# Side-chain swaps in a minibinder against an Anaerococcus protein

The target is a cyclodeaminase/cyclohydrolase domain-containing protein from Anaerococcus. Its site combines two helical stretches, rich in nonpolar side chains, with neighbouring loops and several charged residues.

Target sequence: MINMTVGELLHQIKKPTANPGGGAVVIFVANMAINLIRMMDKKIDSLNVSYETLDKISEKLNLLADEDIKRANELISEFKKKRIVDRGFFIRAAEPQIEMVKLSLIALKNFSTILQYGRKETLSDGVIANNMLKDAIMNALPTIKINLSAIDEFYDYEATVSECMSIYNSNIEIIERRK

The starting binder had 67 residues and three helices: SNVSPEAQAELKRLRGELKRALRALIKGATSRSLNEVAEKHKDFVRAVKENGLDVDAMLNSAFSSVD

Backbone model:
């Protein structure tokens, strides 16, 4: 994904294939949100840890988007063999989204410091980023559910939604205080 | 056998749905056709387990019968 032009990516997204599928698109949206909030960047020491954390997460999300595509295609290849598909292929297909959720929750927490202390002139970009990242986390859950429920593997969707919304709403409170 | 006629009919229906989803995936691999196979796989396996049948045997039978 990362080596495509935007035009190439948009063209590939509309094709009736899994290359990329919706899961990889969701990871890309999360990564866009993480980079968009940097419009509020300001050279103060209290933000440096947040910047470093977000940059590391963004690098990992680039790799996870490609891994999501790869593992979806591995699962497809196994189904085409017309034999039992080992449960490990379903787990592997869910793992990029599970990791994206973990990383994105950390990123969403780190948004709070940038929203509080970052450039007020670009607060609107922070608002957009907060909404986009929350939605990306929520939109990862269908892919996790489809793959893990196929093999009765547990994932705590309710806890994930609760944590995501708690952090998101706390960020909204920070935004409102800065308006 | 211990499987009621109603359960046998449901298992046959779910097996057919899984096979149709698999044919669709083979014909055109998309996010939709992949998700459909995963969903029908879940439904069939659950019904097989609920009836005390061998999951591996039932899945092998379903998959190997797809033309």
């Amino acid at each position: 994904m990362i080596n495509m032009t935007v035009g190439e990516l948009l063209h590939q997204i509309k094709k009736p294939t899994a290359n990329p599928g919706g899961g990889a698109v969701v990871i890309f949206v999360a990564n866009m949100a993480i980079n968009l909030i940097r419009m509020m960047d300001k050279k103060i020491d209290s933000l440096n840890v947040s910047y470093e954390t977000l940059d590391k997460i963004s690098e990992k999300l680039n790799l996870l988007a490609d891994e999501d595509i790869k593992r979806a295609n591995e699962l497809i290849s196994e189904f085409k063999k017309k034999r039992i598909v080992d449960r490990g292929f379903f787990i592997r297909a869910a793992e990029p989204q599970i990791e994206m959720v973990k990383l994105s929750l950390i990123a969403l927490k780190n948004f709070s410091t940038i929203l509080q202390y970052g450039r007020k002139e670009t607060l609107s970009d922070g608002v957009i980023a907060n909404n986009m990242l929350k939605d990306a986390i929520m939109n990862a859950l269908p892919t996790i559910k489809i793959n893990l429920s196929a093999i009765d593997e547990f994932y705590d969707y309710e806890a994930t939604v609760s944590e995501c919304m708690s952090i998101y709403n706390s960020n909204i409170e920070i935004i409102e205080r800065r308006k | 056998s211990n499987v009621s006629p109603e359960a046998q009919a449901e298992l046959k229906r779910l097996r057919g749905e899984l096979k149709r989803a698999l044919r669709a995936l083979i014909k055109g691999a998309t996010s939709r056709s992949l998700n459909e196979v995963a969903e029908k796989h879940k439904d069939f396996v659950r019904a097989v387990k609920e009836n005390g049948l061998d999951v591996d045997a039932m899945l092998n039978s379903a998959f190997s019968s797809v033309d």

Every structure and outcome here was computed, and none was measured. Each trial changed the running best, and its swaps were carried forward only if the prediction improved.

## Trial 1: Leu34Met + Val37Asn

Leu34Met + Val37Asn scored far below the start. On binder helix 2, Leu34 had lain against target Ala72, Leu75, Ile76 and Phe79, and Val37 against Phe79. The variant could not be placed reliably. Disturbing this nonpolar patch was a plausible cause, though neither swap was isolated.

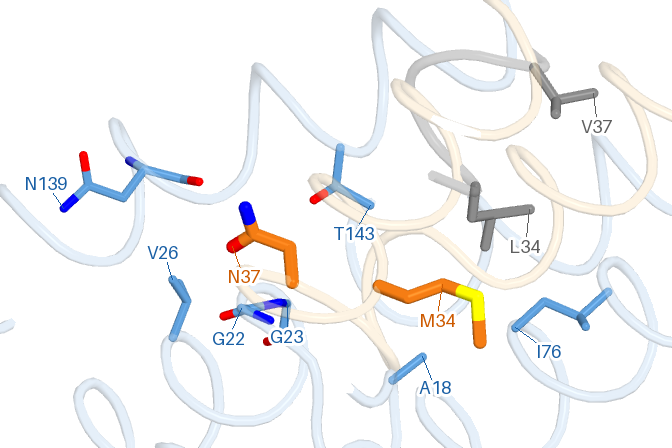
Leu34Met + Val37Asn laid onto the earlier pose, with old side chains gray, new ones orange and target residues, including Ala18, Val26 and Ile76, blue. These views use one predicted model apiece and draw its polar contacts as dashes; a bond that most other predictions lack is treated as absent in the text.

## Trial 2: His41Tyr

His41Tyr came out level with the start and was dropped. The larger ring on helix 2 kept target Phe90 and reached Phe79, while binder Arg46 gained a salt bridge to target Asp152. The added contacts brought no predicted benefit.

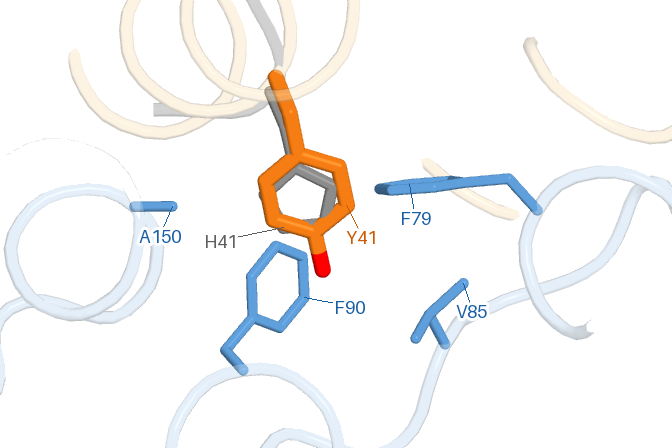
His41Tyr with target Phe79, Val85, Phe90 and Ala150.

## Trial 3: Ile26Phe

Computed binding went down with Ile26Phe. This helix 1 position still met target Lys80 and Lys82 and added Phe79, but binder Val66 lost touch with Lys82. The bulky ring may have crowded its surroundings.

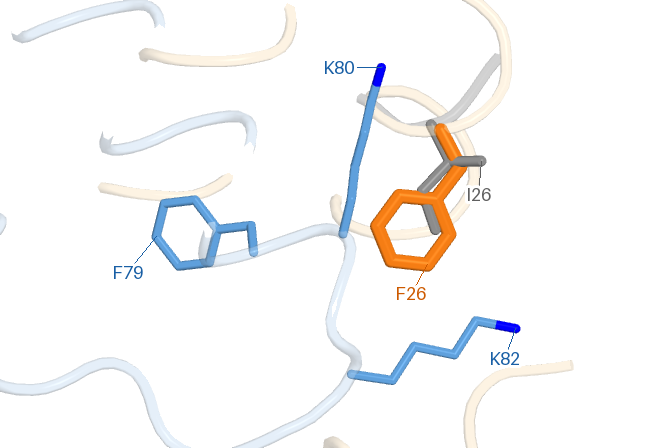
Ile26Phe with target Phe79, Lys80 and Lys82.

## Trial 4: Lys42Arg

Lys42Arg scored above the start and became the running best. Both side chains reached from helix 2 to target Ser149 and Ala150. Arginine spreads the same charge over a broader, flatter group that may have fitted better, but the unchanged contacts did not explain the gain.

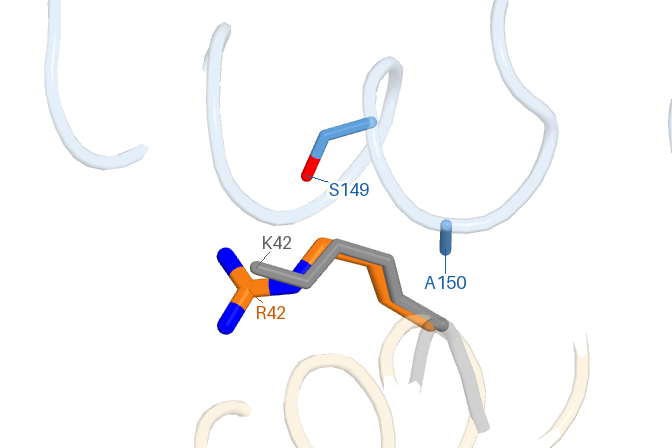
Lys42Arg with target Ser149 and Ala150.

## Trial 5: Thr30Ile + Arg42Thr

Thr30Ile + Arg42Thr was far less likely to bind, by the model. Thr30, in a binder loop, had touched target Pro16 and Thr17, while Arg42 had met Ser149 and Ala150. No dependable binding arrangement remained. One swap removed a hydroxyl and the other a long, charged side chain, and either could have been responsible.

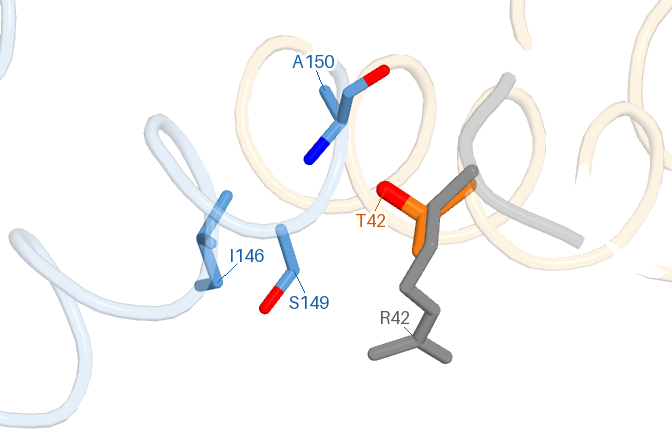
Arg42Thr with target Ile146, Ser149 and Ala150.

## Trial 6: Val37Met

Val37Met left computed binding about the same and was not kept. Methionine touched target Phe79 as valine had. Elsewhere, binder His41 gained Phe79 as Phe63 lost it, and binder Asp67 made a backbone hydrogen bond to target Lys82 as Val66 lost contact there. These shifts may have cancelled out.

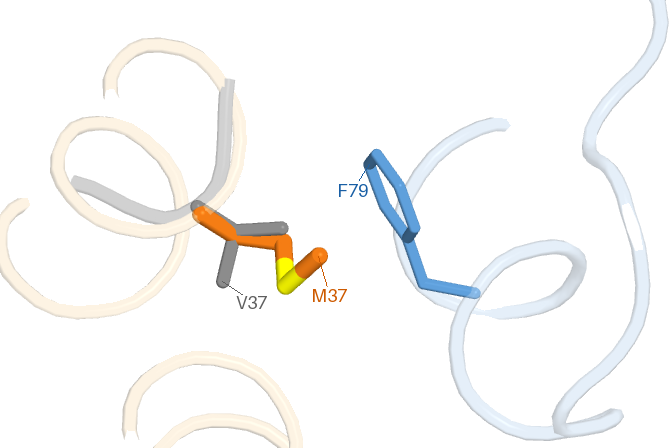
Val37Met beside target Phe79.

## Trial 7: Arg42Ile

Arg42Ile came out behind in the prediction. Isoleucine retained target Ser149 and Ala150 and added Ile146, but binder His41 parted from target Phe90. Position 42 seemed to suit a long, positive side chain better than a short, branched, nonpolar one.

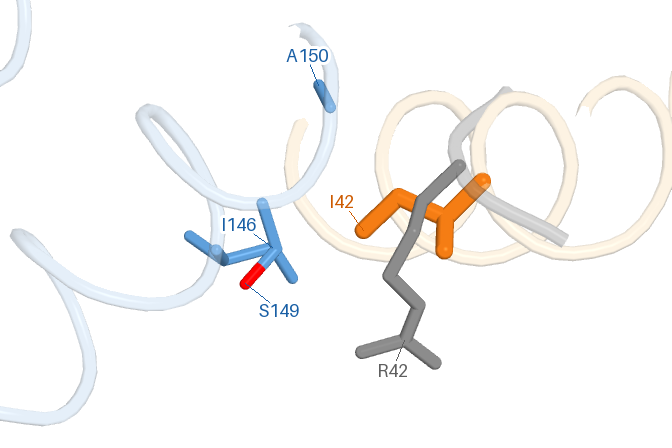
Arg42Ile with target Ile146, Ser149 and Ala150.

## Trial 8: Val37Thr

Val37Thr scored alongside the running best, so valine stayed. Threonine has nearly the same shape and preserved the contact with target Phe79. Its tolerated hydroxyl suggested that position 37 was not tightly buried.

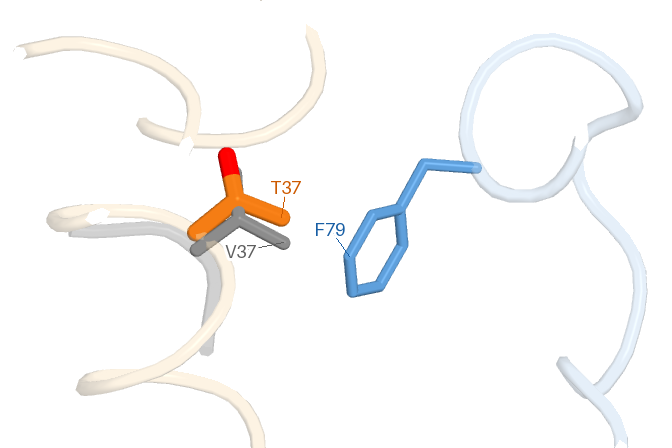
Val37Thr beside target Phe79.

## Trial 9: Lys49Tyr

Lys49Tyr was expected to be a weaker binder. The helix 2 lysine had formed a salt bridge with target Asp152, whereas uncharged tyrosine found no lasting partner. Losing that charge pair probably outweighed a new backbone hydrogen bond from binder Asp67 to target Lys82.

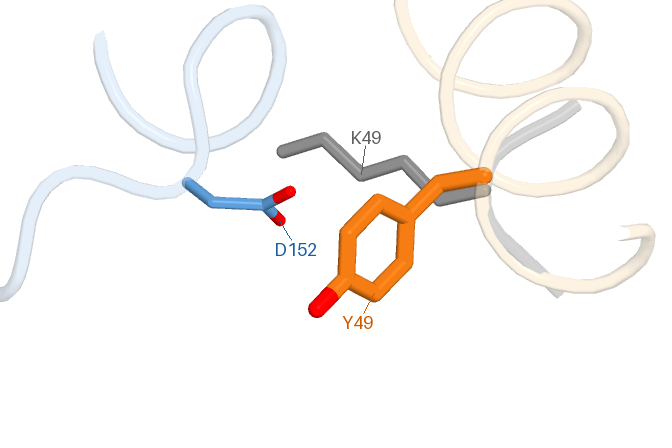
Lys49Tyr beside target Asp152.

## Trial 10: Leu22Tyr + Asp56Pro

With Leu22Tyr + Asp56Pro, computed binding fell sharply. Leu22 on binder helix 1 had met target Phe79, and Asp56 on helix 3 had met target Ile84. The variant's placement was too uncertain to assign contacts. Tyrosine might have crowded the interface, or proline strained the helix, but their effects could not be separated.

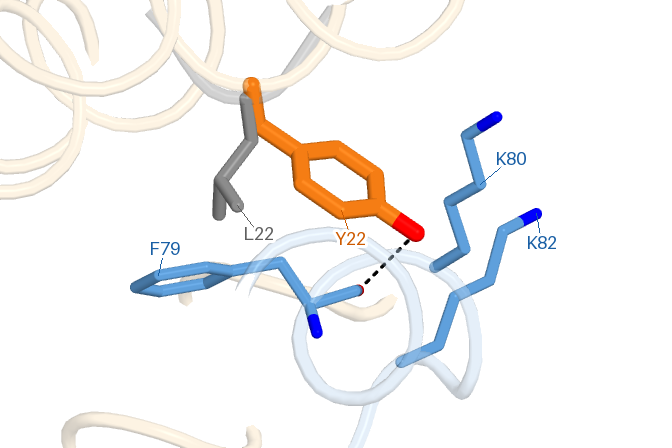
Leu22Tyr with target Phe79, Lys80 and Lys82.

## Trial 11: Asn2Asp + Phe63Met

Asn2Asp + Phe63Met came out ahead in the prediction, and both swaps joined the running best. Position 2, near the binder's amino terminus, had no stable target contact in either form. On helix 3, Met63 kept target Phe79 and Arg83 but gave up Lys82 and Ile84, while binder Ser64 gained a hydrogen bond between its backbone and that of Lys82. Flexible methionine may have let the backbones approach.

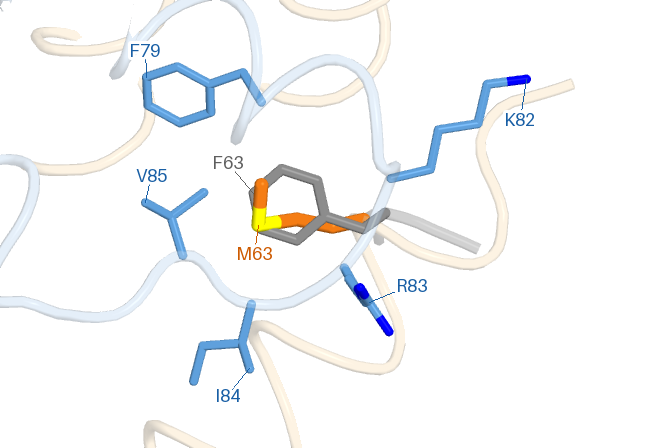
Phe63Met with target Phe79, Lys82, Arg83, Ile84 and Val85.

## Trial 12: Asp2Asn

The reversal Asp2Asn made no appreciable difference to the prediction, so Asp2 remained. Neither residue engaged the target steadily. Since the advantage survived without aspartate, the preceding gain could be credited to Phe63Met.

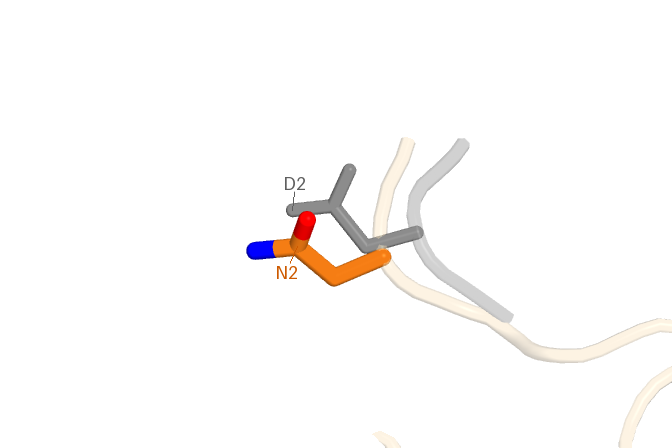
Asp2Asn, with no target residue near enough to draw.

## Trial 13: Ala29Val

Ala29Val scored far below the running best. This loop position still touched target Ile76, but binder Ser31 and His41 lost their hydrogen bonds to the backbones of target Thr17 and Ala150, respectively. Valine's extra methyl groups may have wedged the surfaces out of alignment.

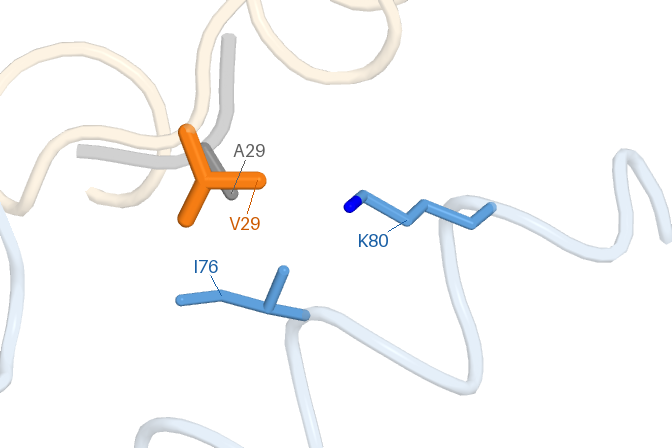
Ala29Val with target Ile76 and Lys80.

## Trial 14: Ala38Leu

Computed binding went up with Ala38Leu, which was carried forward. Alanine on helix 2 had only grazed target Ile146 and Ala150. Leucine rested against both and reached Phe79 and Phe90, apparently filling a nonpolar hollow. Binder Glu39, His41 and Met63 also gained target Ile146, Phe79 and Ile84, respectively, although Leu34 lost target Ala72.

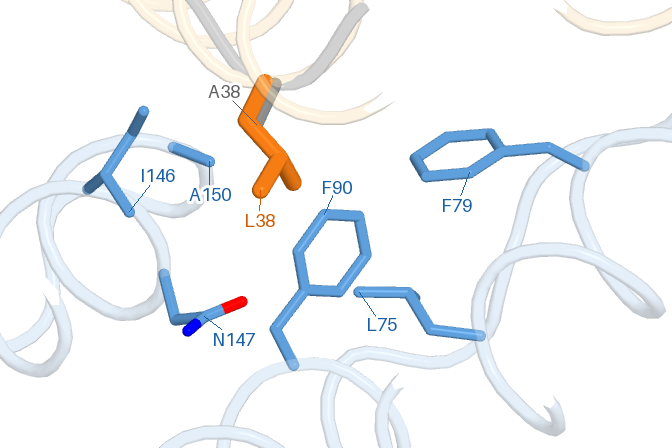
Ala38Leu with target Leu75, Phe79, Phe90, Ile146, Asn147 and Ala150.

## Trial 15: Glu39Asp

Glu39Asp was about as likely to bind, by the model, and glutamate stayed. Both acids touched target Ile146 from helix 2, so the difference in length appeared unimportant.

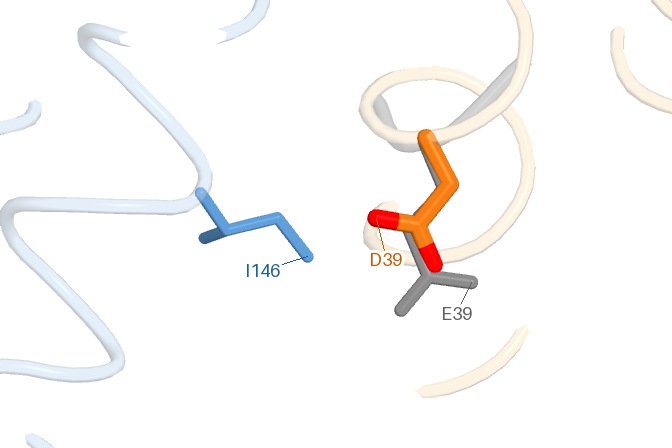
Glu39Asp beside target Ile146.

## Trial 16: Ser31Gly + Ser64Asn

Ser31Gly + Ser64Asn fell behind in the prediction. At the start of helix 2, glycine kept the backbone hydrogen bond with target Pro16 but lacked the hydroxyl that had bonded to Thr17. On helix 3, Asn64 lost the backbone bond with target Lys82 and only brushed Lys82 and Arg83. Binder Met63 also lost target Ile84. Either swap could have contributed.

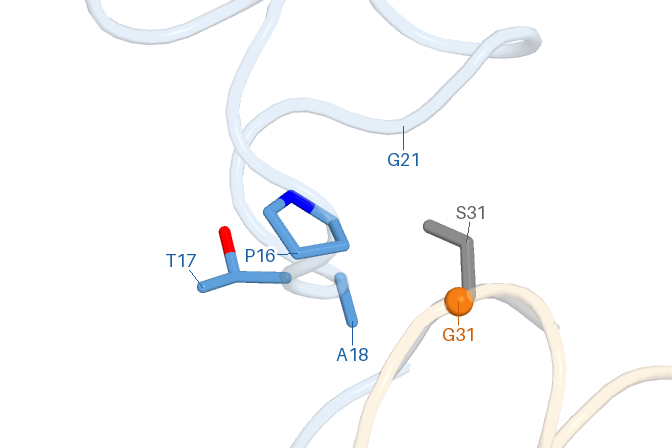
Ser31Gly with target Pro16, Thr17, Ala18 and Gly21.

## Trial 17: Leu34Gly

Leu34Gly was expected to be a much weaker binder. Glycine kept none of leucine's contacts with target Leu75, Ile76 and Phe79. Binder Ala29 also lost Ile76, and Ser31 and His41 lost hydrogen bonds to target Pro16 and Ala150. New contacts from binder Leu38, Asn60 and Val66 did not compensate. Glycine probably left a cavity and may have loosened helix 2.

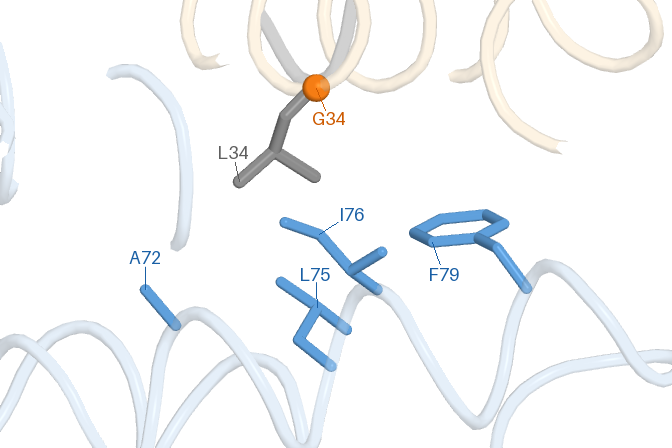
Leu34Gly with target Ala72, Leu75, Ile76 and Phe79.

## The final design: Asn2Asp + Ala38Leu + Lys42Arg + Phe63Met

The overall best came from trial 14. It scored far above the start, and its interface was predicted with confidence.

Final sequence: SDVSPEAQAELKRLRGELKRALRALIKGATSRSLNEVLEKHRDFVRAVKENGLDVDAMLNSAMSSVD

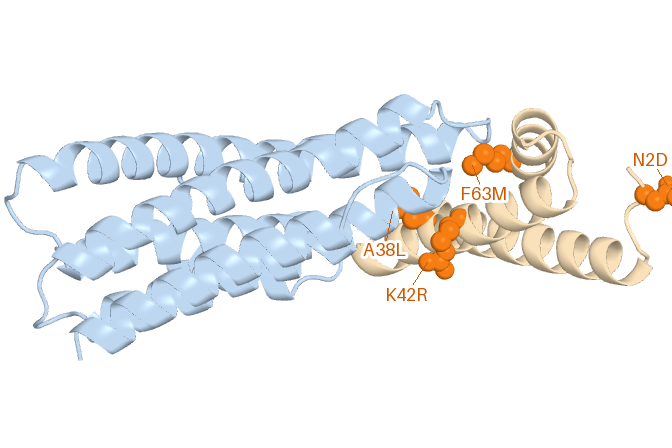
The final complex, with the target pale blue, the binder pale orange and side chains that differ from the start as orange spheres.

## What this target wants from a binder

The predictions favored a nonpolar centre. Binder Leu22, Leu25 and Leu34 gathered around target Phe79, and Leu38 linked it to Phe90, Ile146 and Ala150. Size had to suit the position: leucine was preferred to alanine at binder position 38, but alanine to valine at 29, and isoleucine at 26 and methionine at 63 to phenylalanine.

Around that centre, the model favored binder Arg42 against target Ser149 and Ala150, and Lys49 paired with target Asp152. Binder Ser31 and Ser64 supplied hydrogen bonds to the target's loop backbones, though they were only tested together. Binder positions 2, 37, 39 and 41 tolerated the single swaps tried.

The predictions argued most clearly against removing the side chain at 34 or enlarging the one at 29, and also against giving up the long, positive residues at 42 and 49. Extra contacts alone were a poor guide, especially when a swap cost contacts elsewhere.